# Design review: a minibinder for a Vibrionaceae universal stress protein

Target, a universal stress protein from Vibrionaceae: MNYKHILVAIELSEDSNLLIDKAVFFAKQFQAEVSFIHIDGTHGEIYPELIDIQKDHNECPVSEHSIEQLQKFERYADYKIKHCFVGTGNLSDKLESTINDSQVDLLICGHHHDFWSKLLSYSKHLINKSPVDILVVPIS

Starting binder, 64 residues: PLSDEEIERLAREALEGYEDEEFKSDAFVQFTRMLKRQQARGVKLTEEKARENARQLVKVFFDN

This is the structural model for those sequences.
Amino acid sequence: MNYKHILVAIELSEDSNLLIDKAVFFAKQFQAEVSFIHIDGTHGEIYPELIDIQKDHNECPVSEHSIEQLQKFERYADYKIKHCFVGTGNLSDKLESTINDSQVDLLICGHHHDFWSKLLSYSKHLINKSPVDILVVPIS
Amino acid sequence: PLSDEEIERLAREALEGYEDEEFKSDAFVQFTRMLKRQQARGVKLTEEKARENARQLVKVFFDN
């Protein structure tokens, strides 16, 4: 395996620490970059763009509590997190464009996470035909 | 390049030490898909390299 950029689908729950540990273990094997993505479905307004909270905190469409939780996960990782992407609404368009623009070649998500269910429903093209590999791990 | 059968054998070999058949079956499907896709993208996999890759995937899947 020679992955260069691993994207980790983060949910705001404590089992995401296990997912992060797995991703960081893999990243250390390849000296890969690691980025986070969180899609929040609970917002009243849908924003069309993913926001990297490391670059611009003031435009983020999610609550301050959610931002604080993601920053806690960044510290927990004990590994440099290149991007922390946050968005709301439909997953498929935002995920594929972000993967392509950031040159992500591995996506890791948890088996029981809402993200995996949404990916199966909205992004069959990404699963079946994209150059990105997808690894769904058991975390609970 | 390795054949599909060779990739499947190597993935199964890496999983032999684990007892949970449901997780092993899920891991087998994912690992074989990932190794086949690596070859389709032009990665030159030897039997030894594919075995090493499968062992790394097993560690991520089952270990911390």

The target site combines a strand running from Asp133 to Val137, its flanking loops, the N-terminus around Met1, and a helix bearing Lys22, Phe25, Phe26 and Gln29. Binder helix 2 lies against the strand and the preceding loop, while helix 3 covers the target's two phenylalanines. All structures here are computed rather than measured, so every effect on binding is a prediction too. Each candidate is made from, and compared with, the best design so far, called the incumbent.

## Phe23Glu

Binder Phe23, in helix 2, rests against target Pro138. Changing it to glutamate is predicted to boost binding, and this candidate becomes the incumbent. Glu23 only grazes the proline, and a few contacts disappear elsewhere, so the contacts do not explain the gain. A polar residue may simply suit this edge of the interface.

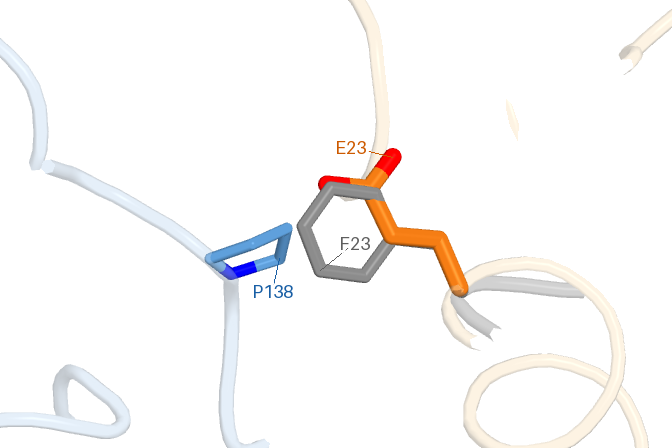
Phe23Glu beside target Pro138, with the old side chain gray, the new one orange and the target blue. Each close-up shows one of several predicted models, with close polar atoms joined by dashes; the text goes by what most predictions agree on, which may be fewer bonds.

## Gln38Leu

Binder Gln38, in helix 2, touches target Met1. With leucine here, the predicted effect is strongly negative. The binder can no longer be placed reliably, possibly because a branched, nonpolar side chain fits poorly beside the target's N-terminus.

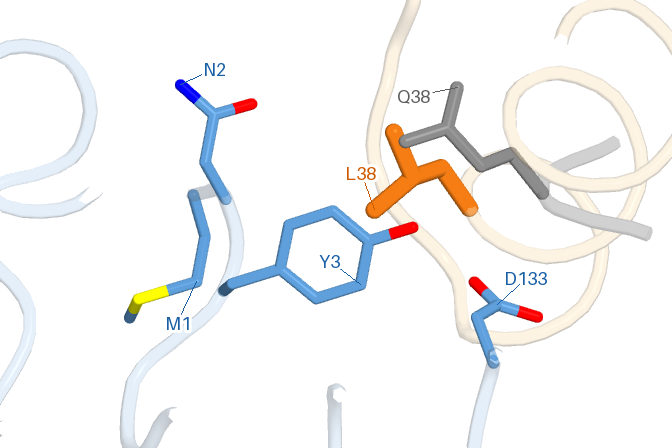
Gln38Leu with target Met1, Asn2, Tyr3 and Asp133.

## Phe61Arg

In helix 3, binder Phe61 sits against target Val137 and Pro138. Arginine in its place is predicted to diminish binding sharply. No dependable complex emerges, and the likely problem is a charged group facing a nonpolar patch.

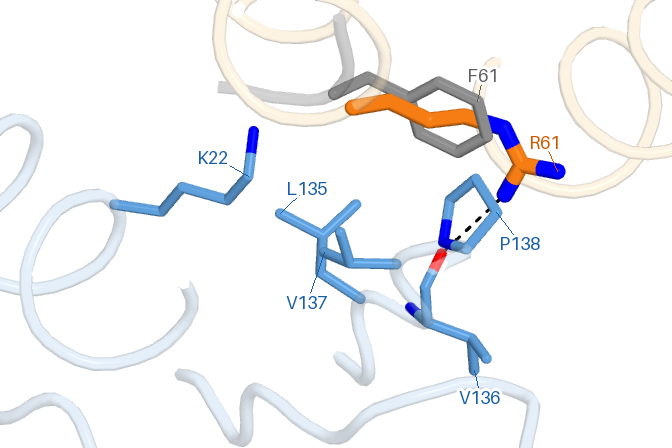
Phe61Arg with target Lys22 and Leu135 through Pro138.

## Arg33Ala

Binder Arg33, in helix 2, hydrogen-bonds to the backbone of target Ile134. Trimming it to alanine is predicted to be very damaging. Ala33 makes no lasting contact, and binder Asp63 loses its backbone hydrogen bond to target Lys22. Nearby binder residues gain contacts with target Ile127 and Asp133, but these apparently cannot replace the arginine's reach to the backbone.

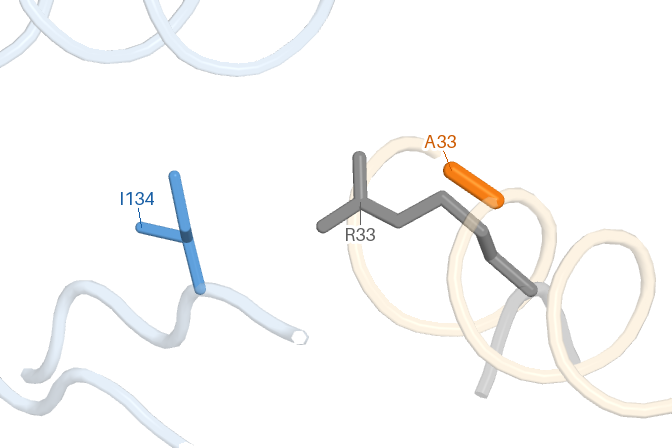
Arg33Ala beside target Ile134.

## Arg41Val

Binder Arg41, late in helix 2, forms a salt bridge with target Asp133 and a hydrogen bond to the backbone of Pro131. The predicted effect of valine is strongly negative, and the binding mode becomes uncertain. Valine can make neither bond, but its β-branched shape, which helices disfavor, may also be responsible.

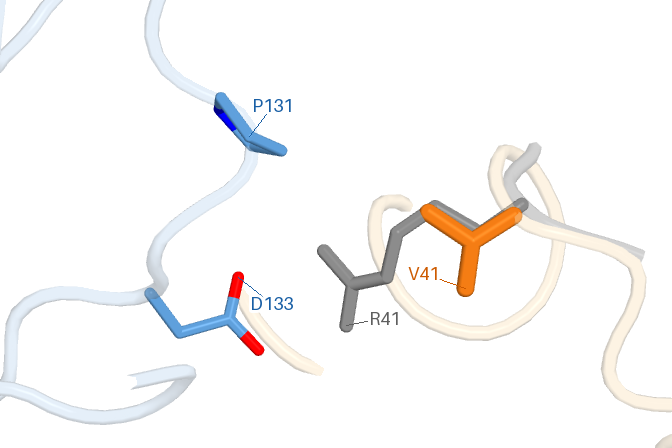
Arg41Val laid onto the earlier design's pose, with target Pro131 and Asp133.

## Gln30Phe

Binder Gln30, in helix 2, lies against target Val136 and hydrogen-bonds to its backbone. Phenylalanine is predicted to weaken binding greatly, leaving no trustworthy docked structure. The ring probably crowds the strand while depriving its backbone of a polar partner.

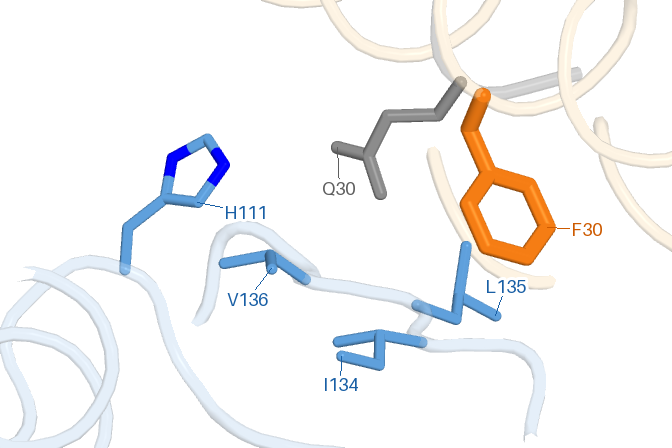
Gln30Phe laid onto the earlier design's pose, with target His111 and Ile134 through Val136.

## Arg41Tyr

This candidate puts tyrosine in place of binder Arg41, the partner of target Pro131 and Asp133. The change is predicted to be highly damaging, and the binder's placement is unresolved. As with valine, the cause could be the lost bonds or the shape of the replacement, here a bulky ring.

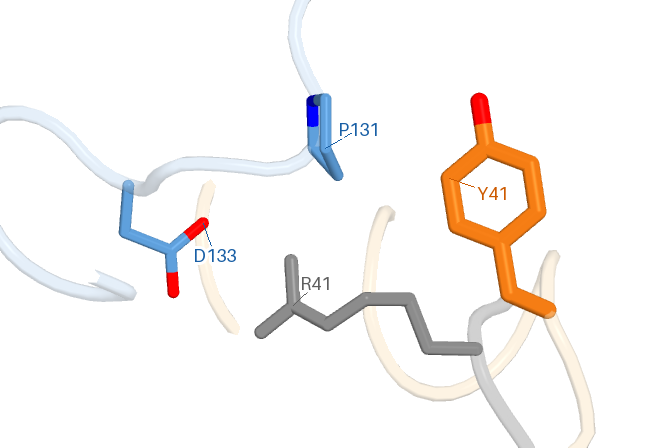
Arg41Tyr overlaid on the earlier design's pose, near target Pro131 and Asp133.

## Gln38Met

Methionine replaces binder Gln38, which contacts target Met1. The change is predicted to be tolerated, with no clear gain, so the incumbent stays. Met38 lies against target Asp133, Ile134 and Leu135, but the binder docks differently. An unbranched chain may be easier to accommodate than leucine, though the altered pose clouds the comparison.

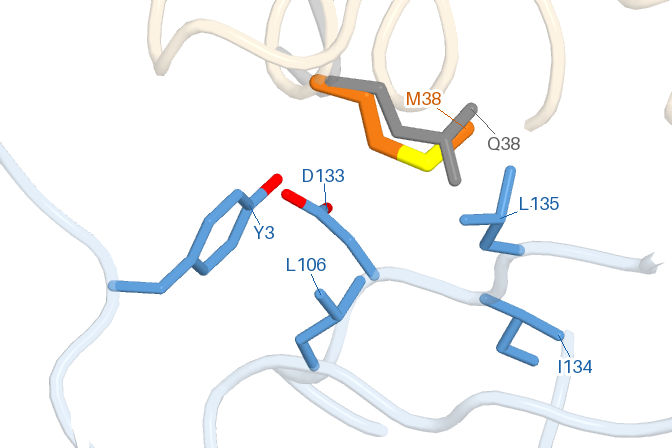
Gln38Met with the old binder laid onto the new pose, showing target Tyr3, Leu106 and Asp133 through Leu135.

## Ala54Leu

Binder Ala54, in helix 3, has no persistent contact with the target. Leucine is predicted to boost binding greatly and is carried forward alongside Glu23. Leu54 also makes no lasting target contact, but binder Gln56 now meets target Gln29. The benefit is probably indirect: the larger side chain may fill space between the binder's helices and steady helix 3.

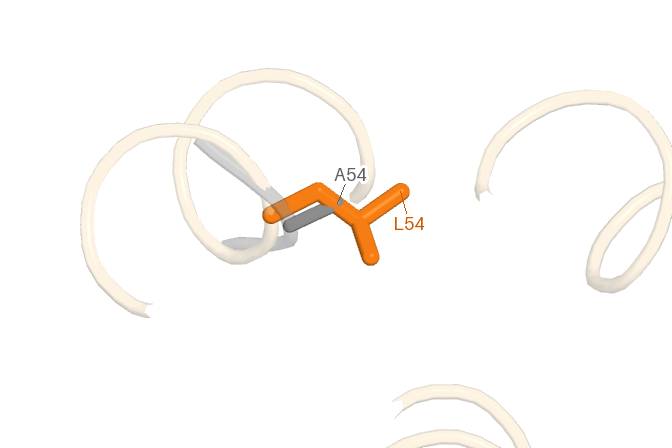
Ala54Leu, with no target residue close enough to be drawn.

## Gln56Ile

Binder Gln56, in helix 3, leans on target Gln29. Isoleucine is predicted to be advantageous and joins the incumbent. Ile56 keeps that contact and adds target Phe26, plausibly giving the ring better hydrophobic cover. Elsewhere, binder Met34, Leu35 and Gln38 gain contacts with target Leu135, Met1 and Asn2, respectively. Binder Glu23 loses contact with target Pro138, and binder Asn53 its hydrogen bond to target Met1.

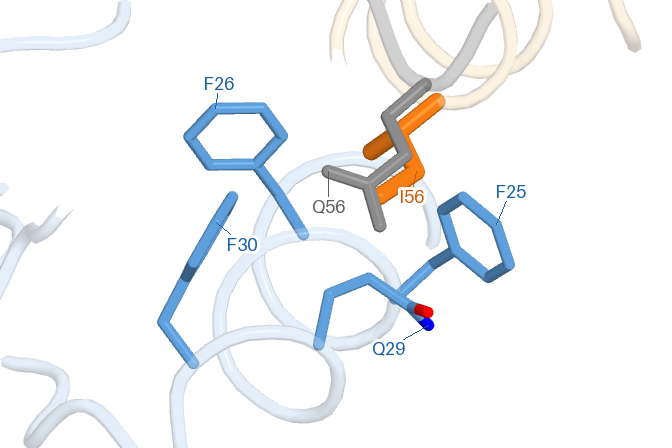
Gln56Ile with target Phe25, Phe26, Gln29 and Phe30.

## Arg41Ala

Binder Arg41 still engages target Pro131 and Asp133. Alanine is predicted to be tolerated, though it does not displace the incumbent. Ala41 has no stable target contact, but binder Arg37 takes over the hydrogen bond to the Pro131 backbone. Arg41's salt bridge thus seems dispensable here. Valine and tyrosine may have suffered from their shapes, or from being tried before Leu54 and Ile56 were present.

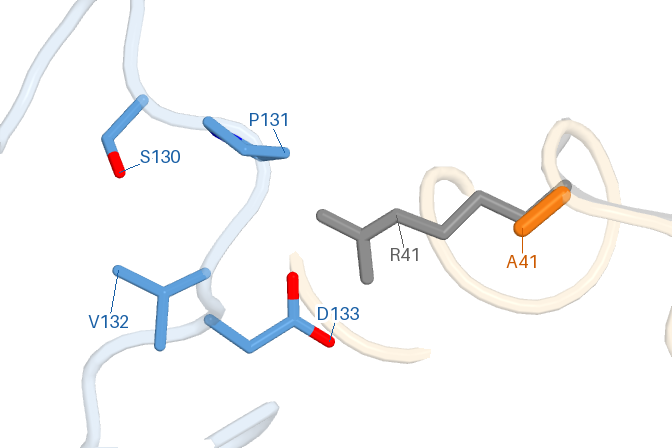
Arg41Ala with target Ser130 through Asp133.

## Met34Leu

Binder Met34, in helix 2, nestles against target Tyr3 and Leu135. The predicted effect of leucine is neutral, and methionine is retained. Leu34 touches target Leu135 and Asp133, suggesting that another hydrophobic side chain of similar size can fill this space.

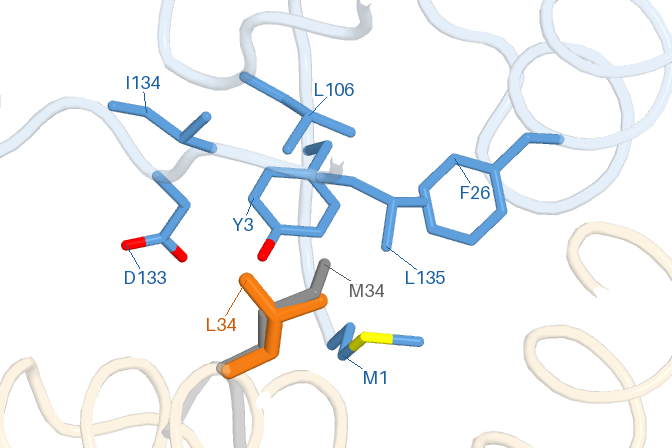
Met34Leu among target Met1, Tyr3, Phe26, Asp133 and Leu135.

## Met34Asp

Aspartate now replaces binder Met34 next to target Tyr3 and Leu135. It is predicted to diminish binding severely, and modelling yields no convincing complex. Unlike leucine, it would put a negative charge against nonpolar groups and close to target Asp133, both likely to be costly.

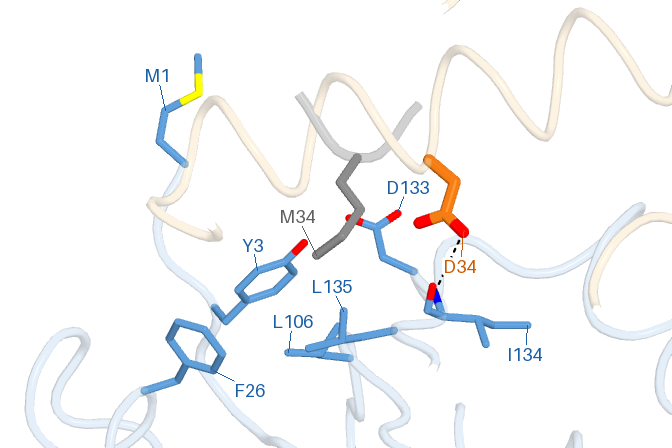
Met34Asp among target Met1, Tyr3, Phe26, Asp133 and Leu135.

## Phe62Tyr

Binder Phe62, at the end of helix 3, only brushes target Lys22. Tyrosine is predicted to leave binding about the same and is not adopted. Its contact with the lysine is equally marginal, so the added hydroxyl seems to contribute little.

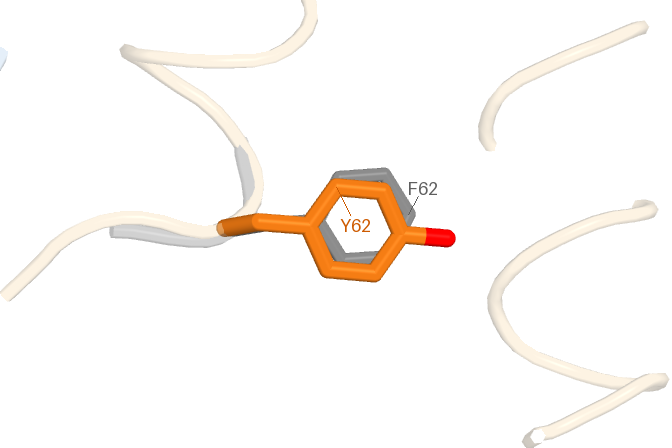
Phe62Tyr, with no target residue near enough to show.

## Val60Glu

Binder Val60, in helix 3, sits on target Phe25 and Phe26, while its backbone hydrogen-bonds to target Lys22. The predicted effect of glutamate is negative. Glu60 preserves these contacts and also lies along Lys22. The penalty may come from partly burying a carboxylate against aromatic rings, which the nearby lysine does not appear to offset.

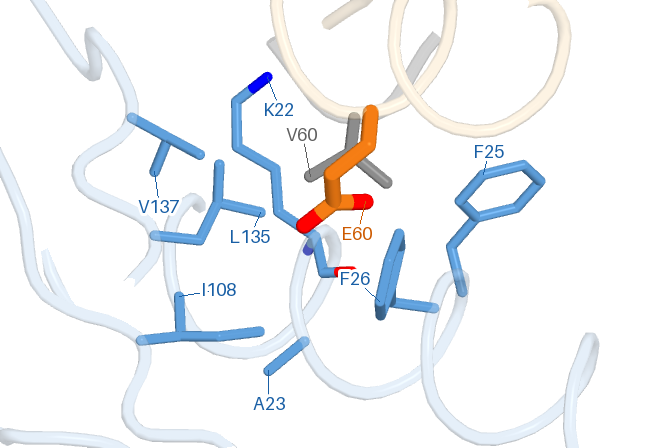
Val60Glu with target Lys22, Phe25, Phe26, Leu135 and Val137.

## Leu35Lys

Binder Leu35, in helix 2, contacts target Met1. Lysine is predicted to be very damaging, with no well-defined binding mode. Its charge may spoil a hydrophobic contact or disturb the binder's own packing.

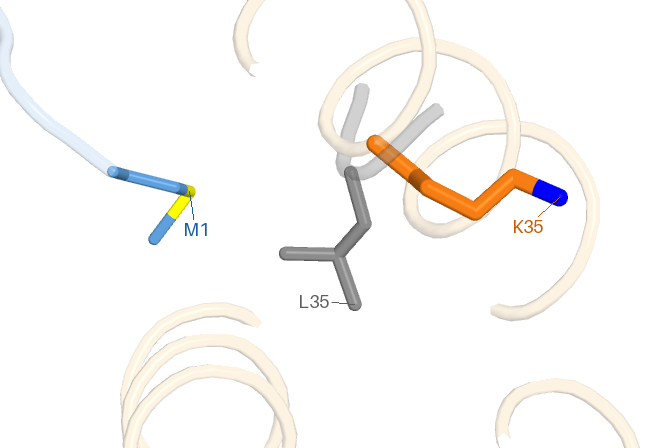
Leu35Lys laid onto the earlier design's pose, beside target Met1.

## Phe23Glu + Ala54Leu + Gln56Ile

The best design in the series carries these three changes. It is predicted to bind far better than the starting binder, and its interface is modelled with confidence.

Final sequence: PLSDEEIERLAREALEGYEDEEEKSDAFVQFTRMLKRQQARGVKLTEEKARENLRILVKVFFDN

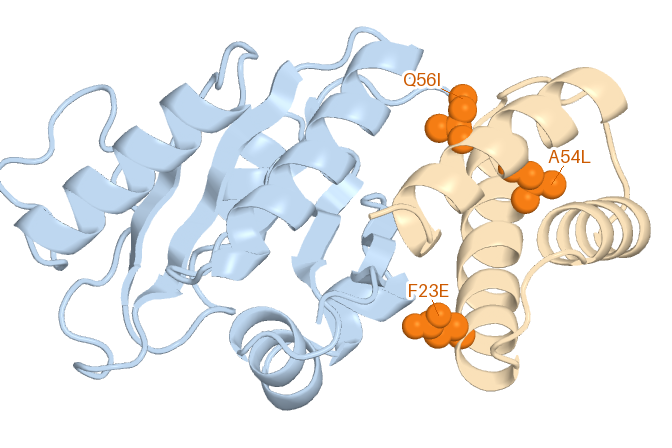
The final complex, with the target pale blue, the binder pale orange and the side chains of Phe23Glu + Ala54Leu + Gln56Ile as orange spheres.

## What this target wants from a binder

On binder helix 2, the predictions favor long polar side chains that reach the target's backbone. In the final model, Gln30 bonds to target Val136, Arg33 to target Ile127, and Gln38 to target Asn2. Arg37, which was never varied, bonds to target Ser130 and Val132 and pairs with Asp133. Among these polar residues, binder positions 34 and 35 favor hydrophobic side chains facing target Tyr3, Leu135 and Met1, with either methionine or leucine serving at 34.

On helix 3, the predictions favor a nonpolar face: Ile56, Leu57 and Val60 over the target's Phe25 and Phe26 patch, and Phe61 against target Val137 and Pro138. The binder's C-terminal backbone accepts hydrogen bonds from target Lys22. Leucine at binder position 54 and glutamate at 23 are preferred despite little or no target contact.

The changes to avoid are charges like those tried at binder positions 34, 35, 60 and 61, along with phenylalanine at 30, alanine at 33 and leucine at 38. At position 41, the predictions allow arginine or alanine in the final design, while valine and tyrosine are disfavored in the earlier one.